# Fitting a nanobody to the RNA polymerase subunit Rpo5

How do you grip a surface where oily side chains lie among positive charges? Leucines, a phenylalanine and a proline offer something to pack against, while nearby lysine and arginine side chains are costly to bury without a partner. That is the problem posed by this site on Rpo5, a DNA-directed RNA polymerase subunit from a Candidatus Diapherotrites archaeon.

The target sequence, possibly a single domain of the protein: MLKALSEHHLVPQHELLKKDEAKNLLAQFGLDVDKLPRISLEDPMCTELKAGIGDVIRIVRRSPVAGDTIYYRRVV

The starting nanobody: QVQLVESGGGLVQAGGSLRLSCAASGITFIISLMGWYRQAPGKERELVAGIWVDAGDTYYADSVKGRFTISRDNAKNTVYLQMNSLKPEDTAVYYCAAGDLSRGSRIYWGQGTQVTVSS

Structure prediction before any mutation:
């Protein structure tokens, strides 16, 4: 797949975070990763990433109105 | 410029209630979470209650569960903290905070509002 940029804009980008990265992300908020909003292990996003319980997924959602937004979910 | 303005603090007798409000303005980013922190004299600032804006999930510190309720009015970009059954150990400066995880985990803070619970 060399240049399907329009298809990329229709699908949110998502990736697994390293455990230390997720911990550091939330440290200044005084939160553990287990306090993140949750996503089911059975979600297709988890299947695609081969995610396991306890993993943290970063989701980038692009919007012409609001620009890019970043969400985090903990796999349960 | 991002501004968070707290109101509703004051002096109250133990067992009483207060409702804190935080109005956010000047926001140029998508807020990921909003919440209330408190800092008592000689102690570190601690997260008391939070709400994940996109998911609606809430968090409460163990010390306030069942007594405090966080809520948000999306139409007014305002977050509230209903504090019931107040105890002297709840005495602290309460800070509203808004978190922007899209820009490298930035926190924006209000100026704080004093809550004093007399025994």
């Amino acid at each position: 797949m060399l240049k399907a940029l329009s298809e990329h804009h229709l699908v949110p980008q998502h990736e697994l975070l390293k455990k230390d990265e997720a911990k550091n992300l939330l440290a200044q908020f005084g939160l553990d990763v287990d306090k993140l909003p949750r996503i089911s292990l059975e979600d297709p996003m988890c299947t695609e990433l081969k995610a396991g319980i306890g993993d943290v997924i970063r989701i980038v959602r692009r919007s012409p109105v609001a620009g890019d937004t970043i969400y985090y979910r903990r796999v349960v | 410029q991002v501004q968070l303005v707290e109101s509703g603090g004051g002096l109250v007798q133990a067992g009483g209630s207060l409702r804190l409000s935080c109005a956010a303005s000047g926001i140029t980013f998508i807020i990921s979470l909003m919440g209330w922190y408190r800092q008592a004299p000689g102690k570190e600032r601690e997260l008391v209650a939070g709400i994940w804006v996109d998911a609606g999930d809430t968090y409460y510190a163990d010390s306030v569960k069942g007594r405090f309720t966080i809520s948000r009015d999306n139409a007014k970009n305002t977050v509230y903290l209903q504090m019931n059954s107040l105890k002297p150990e709840d005495t602290a400066v309460y800070y509203c905070a808004a978190g922007d995880l899209s820009r490298g985990s930035r926190i924006y803070w209000g100026q704080g509002t004093q809550v004093t619970v007399s025994s």

All structures and changes in binding described here are computed predictions, not experimental observations. Residues are numbered sequentially along each chain, without an antibody numbering scheme.

The nanobody meets the target with its three binding loops, CDR1 to CDR3, and part of its framework. Each variant adds one mutation to the template, meaning the best design so far, and is compared with it.

## 1. D54Y

What happens when an aspartate in CDR2 becomes aromatic? D54Y ranks lower. The binder's D54 packs against target Y71 and forms a salt bridge with target R73, whereas the variant cannot be placed with confidence. Tyrosine has no negative charge to offer the arginine, which may explain the result.

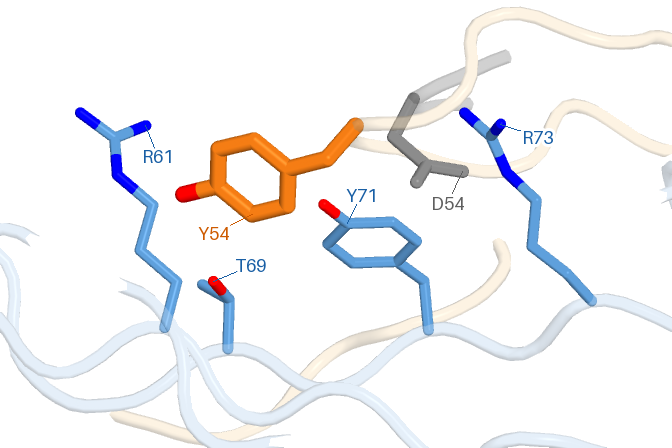
D54Y beside target R61, T69, Y71 and R73, with the old side chain in gray, the new one in orange and target residues in blue. Each close-up shows one of several predicted models, with close polar atoms joined by dashes; the text counts only contacts that most of the models share.

## 2. Y59M

Can methionine stand in for a CDR2 tyrosine? Predicted affinity is lower with Y59M. The tyrosine lies against target L31 and K35, and without it the binding position is uncertain. A flat ring probably covers the leucine and the lysine's hydrocarbon stem better than a flexible chain can.

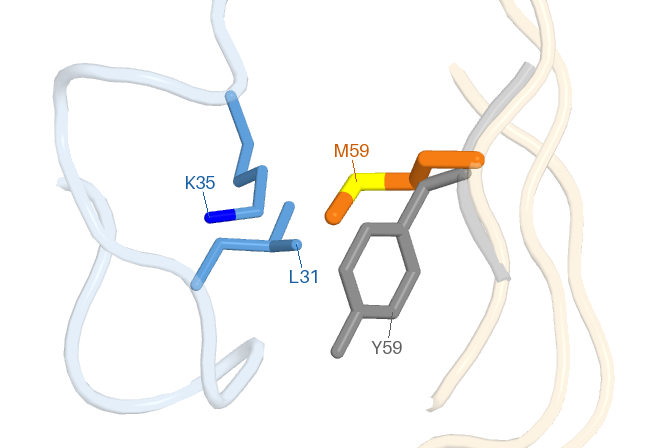
Y59M with target L31 and K35, the variant laid onto the earlier design's pose.

## 3. I107F

How does a larger hydrophobic residue fare in CDR3? I107F is predicted to bind worse. The isoleucine rests on Q28 and F29 in a target helix, but no reliable pose emerges with phenylalanine. Both side chains are oily, so the difficulty is presumably size or shape.

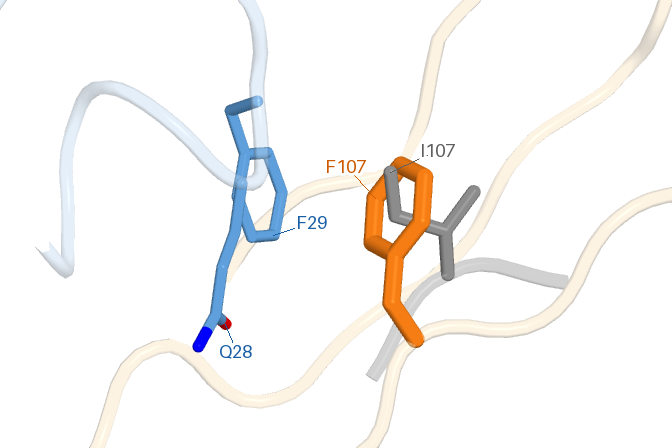
I107F next to target Q28 and F29.

## 4. A55L

What if CDR2's A55 grows into a leucine? A55L underperforms in silico. The alanine sits against P37 in a target loop, and the leucine variant has no well-defined placement. There may be room here for little more than a methyl group.

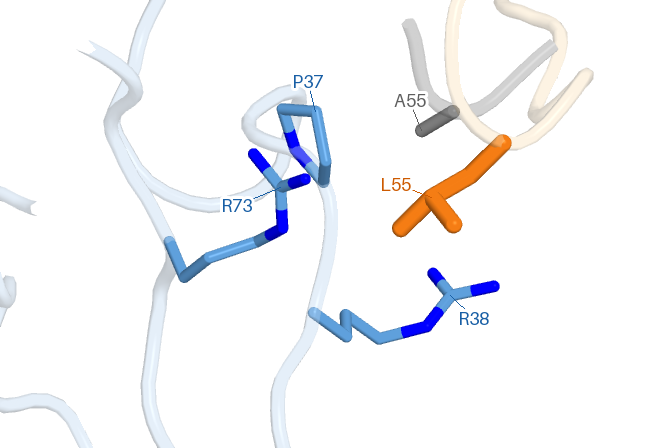
A55L with target P37, R38 and R73.

## 5. L101I

Are leucine and isoleucine interchangeable in CDR3? L101I gives a predicted loss. The binder's L101 packs among target L25, F29 and Y72, while the variant's pose is unresolved. Isoleucine branches closer to the backbone, so this hydrophobic cluster seems to select for shape as well as oiliness.

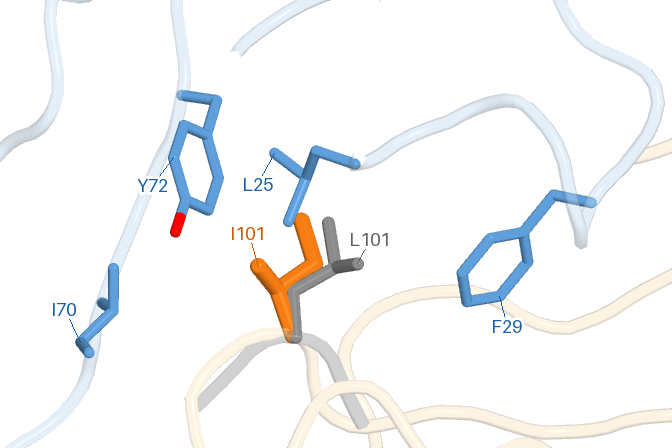
L101I among target L25, F29, I70 and Y72, the variant laid onto the earlier design's pose.

## 6. D100V

What comes of trading a CDR3 aspartate for valine? D100V ranks higher and becomes the template. Both side chains only graze target F29, so the contacts do not explain the change. Removing a charge near a hydrophobic patch might help, as might an effect on the loop's shape.

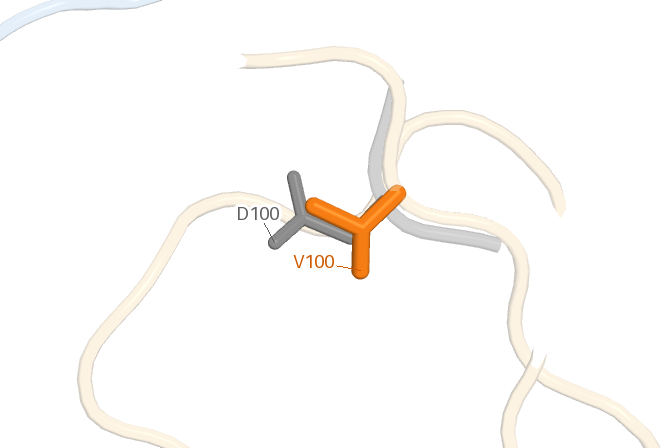
D100V, with no target residue close enough to be drawn.

## 7. L101R

How does position 101 respond to a positive charge? Predicted affinity is far lower with L101R. In the template, the leucine packs on target L25, F29 and Y72, and its backbone hydrogen-bonds to Y72. Arginine leaves no trustworthy pose. It probably adds the cost of burying a charge to the shape mismatch suggested by isoleucine.

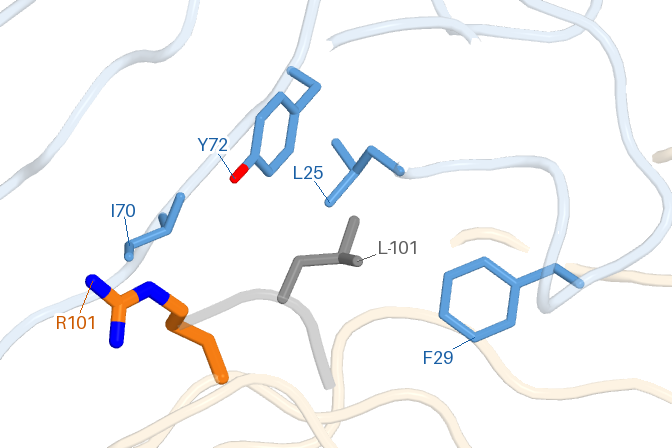
L101R among target L25, F29, I70 and Y72, the variant laid onto the earlier design's pose.

## 8. S32K

What does a lysine do in CDR1? S32K ranks lower. The serine makes no lasting contact, while the lysine forms a salt bridge with target E15 but also lies against the like-charged target R58.

The pose shifts too. Binder L33 gains packing on target L25 and L26, but binder I30 leaves target T69. The framework's Y37 loses its packing on target F29 and moves its hydrogen bond from that residue's backbone to Q28's. Repulsion and rearrangement together may outweigh the new salt bridge.

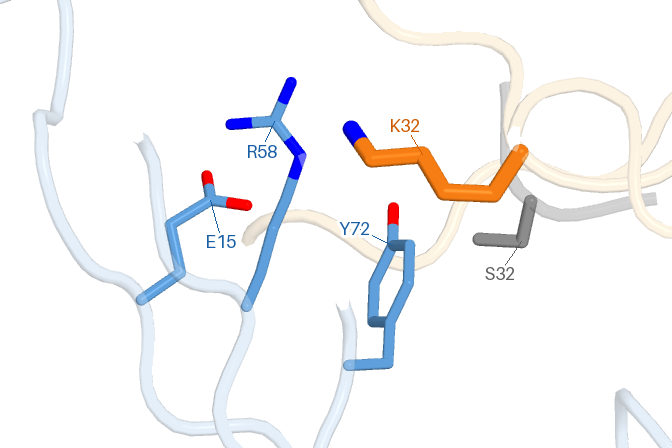
S32K with target E15, R58 and Y72, the old binder laid onto the new pose.

## 9. S105E

Suppose a CDR3 serine becomes glutamate: what follows? S105E is predicted to bind worse. The serine hydrogen-bonds to the backbone of target L25 and packs on F29, whereas glutamate only packs on L25. A short hydroxyl-bearing side chain seems to fit against this helix in a way that a long, charged one cannot.

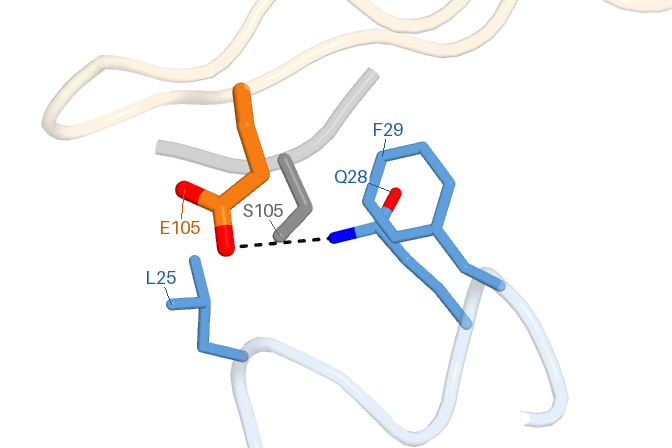
S105E beside target L25, Q28 and F29.

## 10. R103Y

What about tyrosine in place of CDR3's R103? R103Y brings a predicted gain and joins D100V in the template. The arginine hardly reaches target I70, but the tyrosine packs on both I70 and R58 in the target's strands. A neutral ring can lie against hydrocarbon and arginine alike without bringing two positive charges together, which plausibly accounts for the gain.

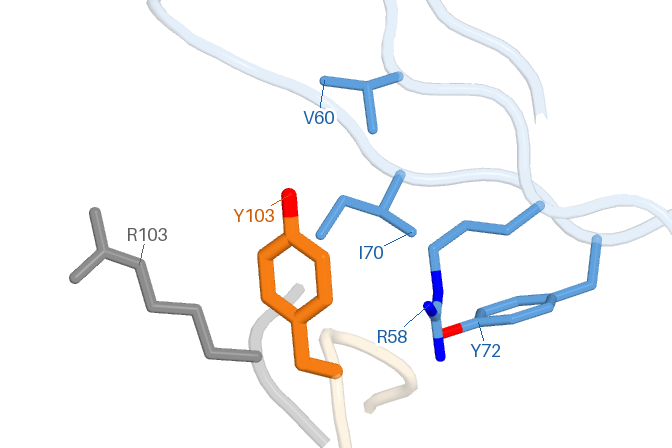
R103Y with target R58, V60, I70 and Y72.

## 11. D57E

Does one extra methylene matter in a CDR2 acid? D57E underperforms in silico. The aspartate packs on target P37, while glutamate instead reaches target L31 and K35 and forms a salt bridge with the lysine. The pose shifts, and CDR3 loses both the backbone hydrogen bond from S102 to target Y72 and the packing of Y103 on target R58 and I70. A local gain appears to be paid for across the interface.

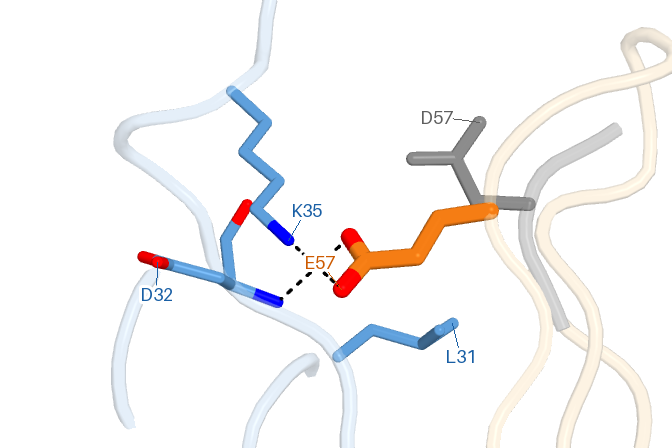
D57E with target L31, D32 and K35, the old binder laid onto the new pose.

## 12. I30S

What happens when a CDR1 isoleucine shrinks to serine? I30S ranks about the same, so the template keeps I30. The isoleucine packs on target T69, which the serine scarcely brushes. That contact seems to contribute little.

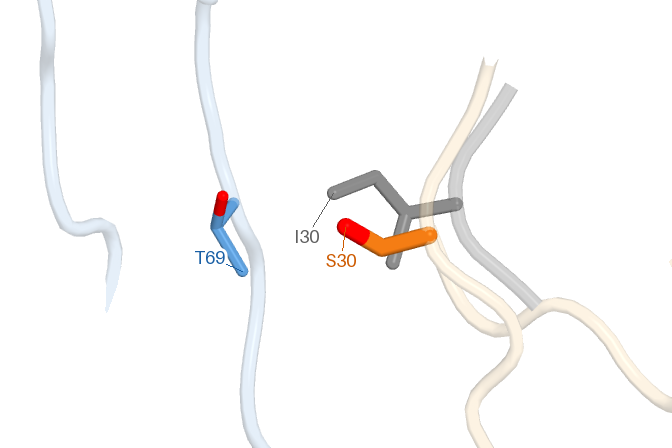
I30S next to target T69.

## 13. T58S

What does removing one methyl group from CDR2 do? T58S outperforms the template in silico and is carried forward. Neither threonine nor serine holds a steady contact with the target. Nearby, however, binder W52 gains packing on target K35, while binder D57 comes off target P37. The effect is probably indirect, perhaps a small adjustment of the loop.

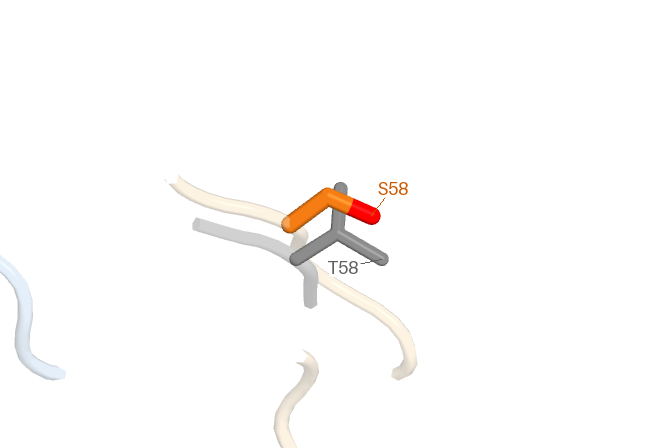
T58S, with no target residue near enough to be drawn.

## 14. Y59E

How does an acid fare at position 59? Y59E brings a large predicted loss. The tyrosine's packing on target L31 and K35 gives way to an uncertain pose. Glutamate could in principle pair with the lysine, but like methionine it lacks the ring, and it would also put a charge beside the leucine.

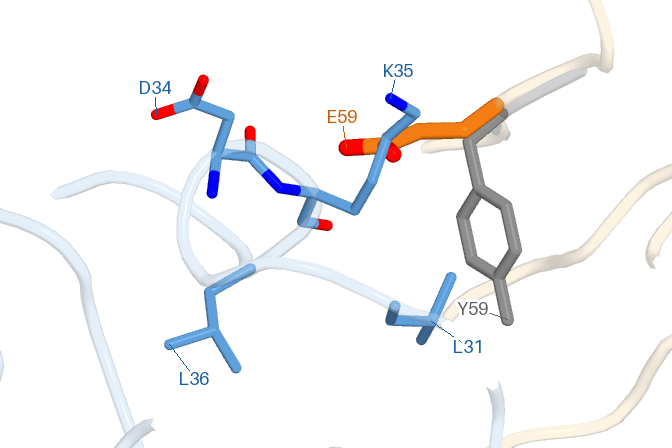
Y59E with target L31, D34, K35 and L36, the variant laid onto the earlier design's pose.

## 15. S105R

What does arginine do at position 105? Predicted affinity is lower with S105R. In this template, the serine packs on target L25 and F29, hydrogen-bonds to L25's backbone and makes further hydrogen bonds with target Q28. Arginine retains only the packing on L25. Binder S102 also loses its bond to target Y72, and binder Y103 its contact with target R58. Since both charges give a loss here, length and lost hydrogen bonding are likelier causes than the sign of the charge.

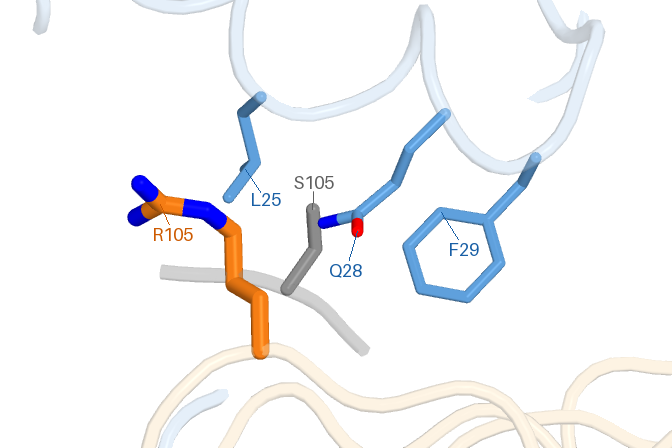
S105R beside target L25, Q28 and F29.

## 16. A55F

How does an aromatic ring behave at position 55? A55F ranks lower. Phenylalanine still packs on target P37, as alanine does, but the pose shifts. Binder W52 loses its packing on target K35, and binder D54 its salt bridge with target R73. Taken with the leucine variant, this suggests that bulk here displaces CDR2.

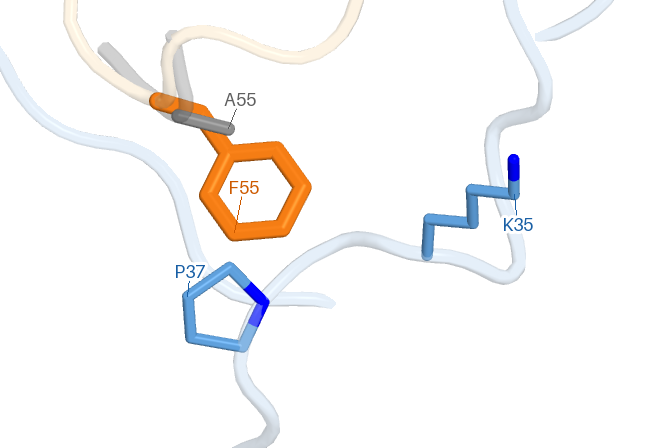
A55F with target K35 and P37, the old binder laid onto the new pose.

## 17. Y59R

What if position 59 carries a positive charge? Y59R is predicted to bind far worse. Where tyrosine covers target L31 and K35, arginine touches G30 and L31 in a different pose. Repulsion from K35 may contribute, but the losses with methionine and glutamate point to the missing ring as the common cause.

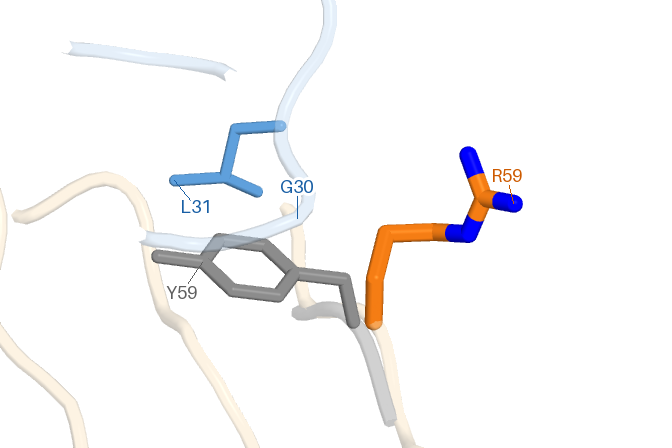
Y59R with target G30 and L31, the old binder laid onto the new pose.

## The resulting design

The best design overall is T58S/D100V/R103Y. It ranks far higher than the starting nanobody, and its interface is predicted with moderate confidence.

Its sequence: QVQLVESGGGLVQAGGSLRLSCAASGITFIISLMGWYRQAPGKERELVAGIWVDAGDSYYADSVKGRFTISRDNAKNTVYLQMNSLKPEDTAVYYCAAGVLSYGSRIYWGQGTQVTVSS

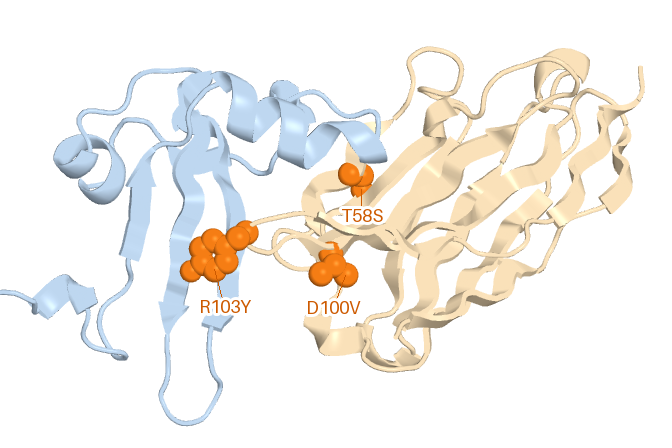
The whole final complex, with the target in pale blue, the binder in pale orange and the side chains that differ from the start as orange spheres.

## What this target wants from a binder

The predictions favor closely fitted hydrophobic packing around target F29, supplied by binder L33, Y37, L101 and I107. Leucine is preferred to its isomer at 101, and isoleucine to phenylalanine at 107. Beside them, a small hydrogen-bonding serine at 105 suits the helix bearing target L25 and Q28.

On the target loop from L31 to P37, the modelled interface relies on aromatic rings at binder positions 52 and 59, with a small alanine at 55. The binder's D54 supplies an acid for target R73. On the target's strands, a neutral ring at binder position 103 covers R58 and I70, while the backbone of binder S102 bonds to Y72. Binder V100 and S58 are also favored despite little or no direct contact, and I30 appears dispensable.

The predictions argue against charges at binder positions 59, 101 and 105, and against bulk at 55. They also disfavor new salt bridges that come with a shifted pose, as with K32 and E57, where established contacts are lost elsewhere.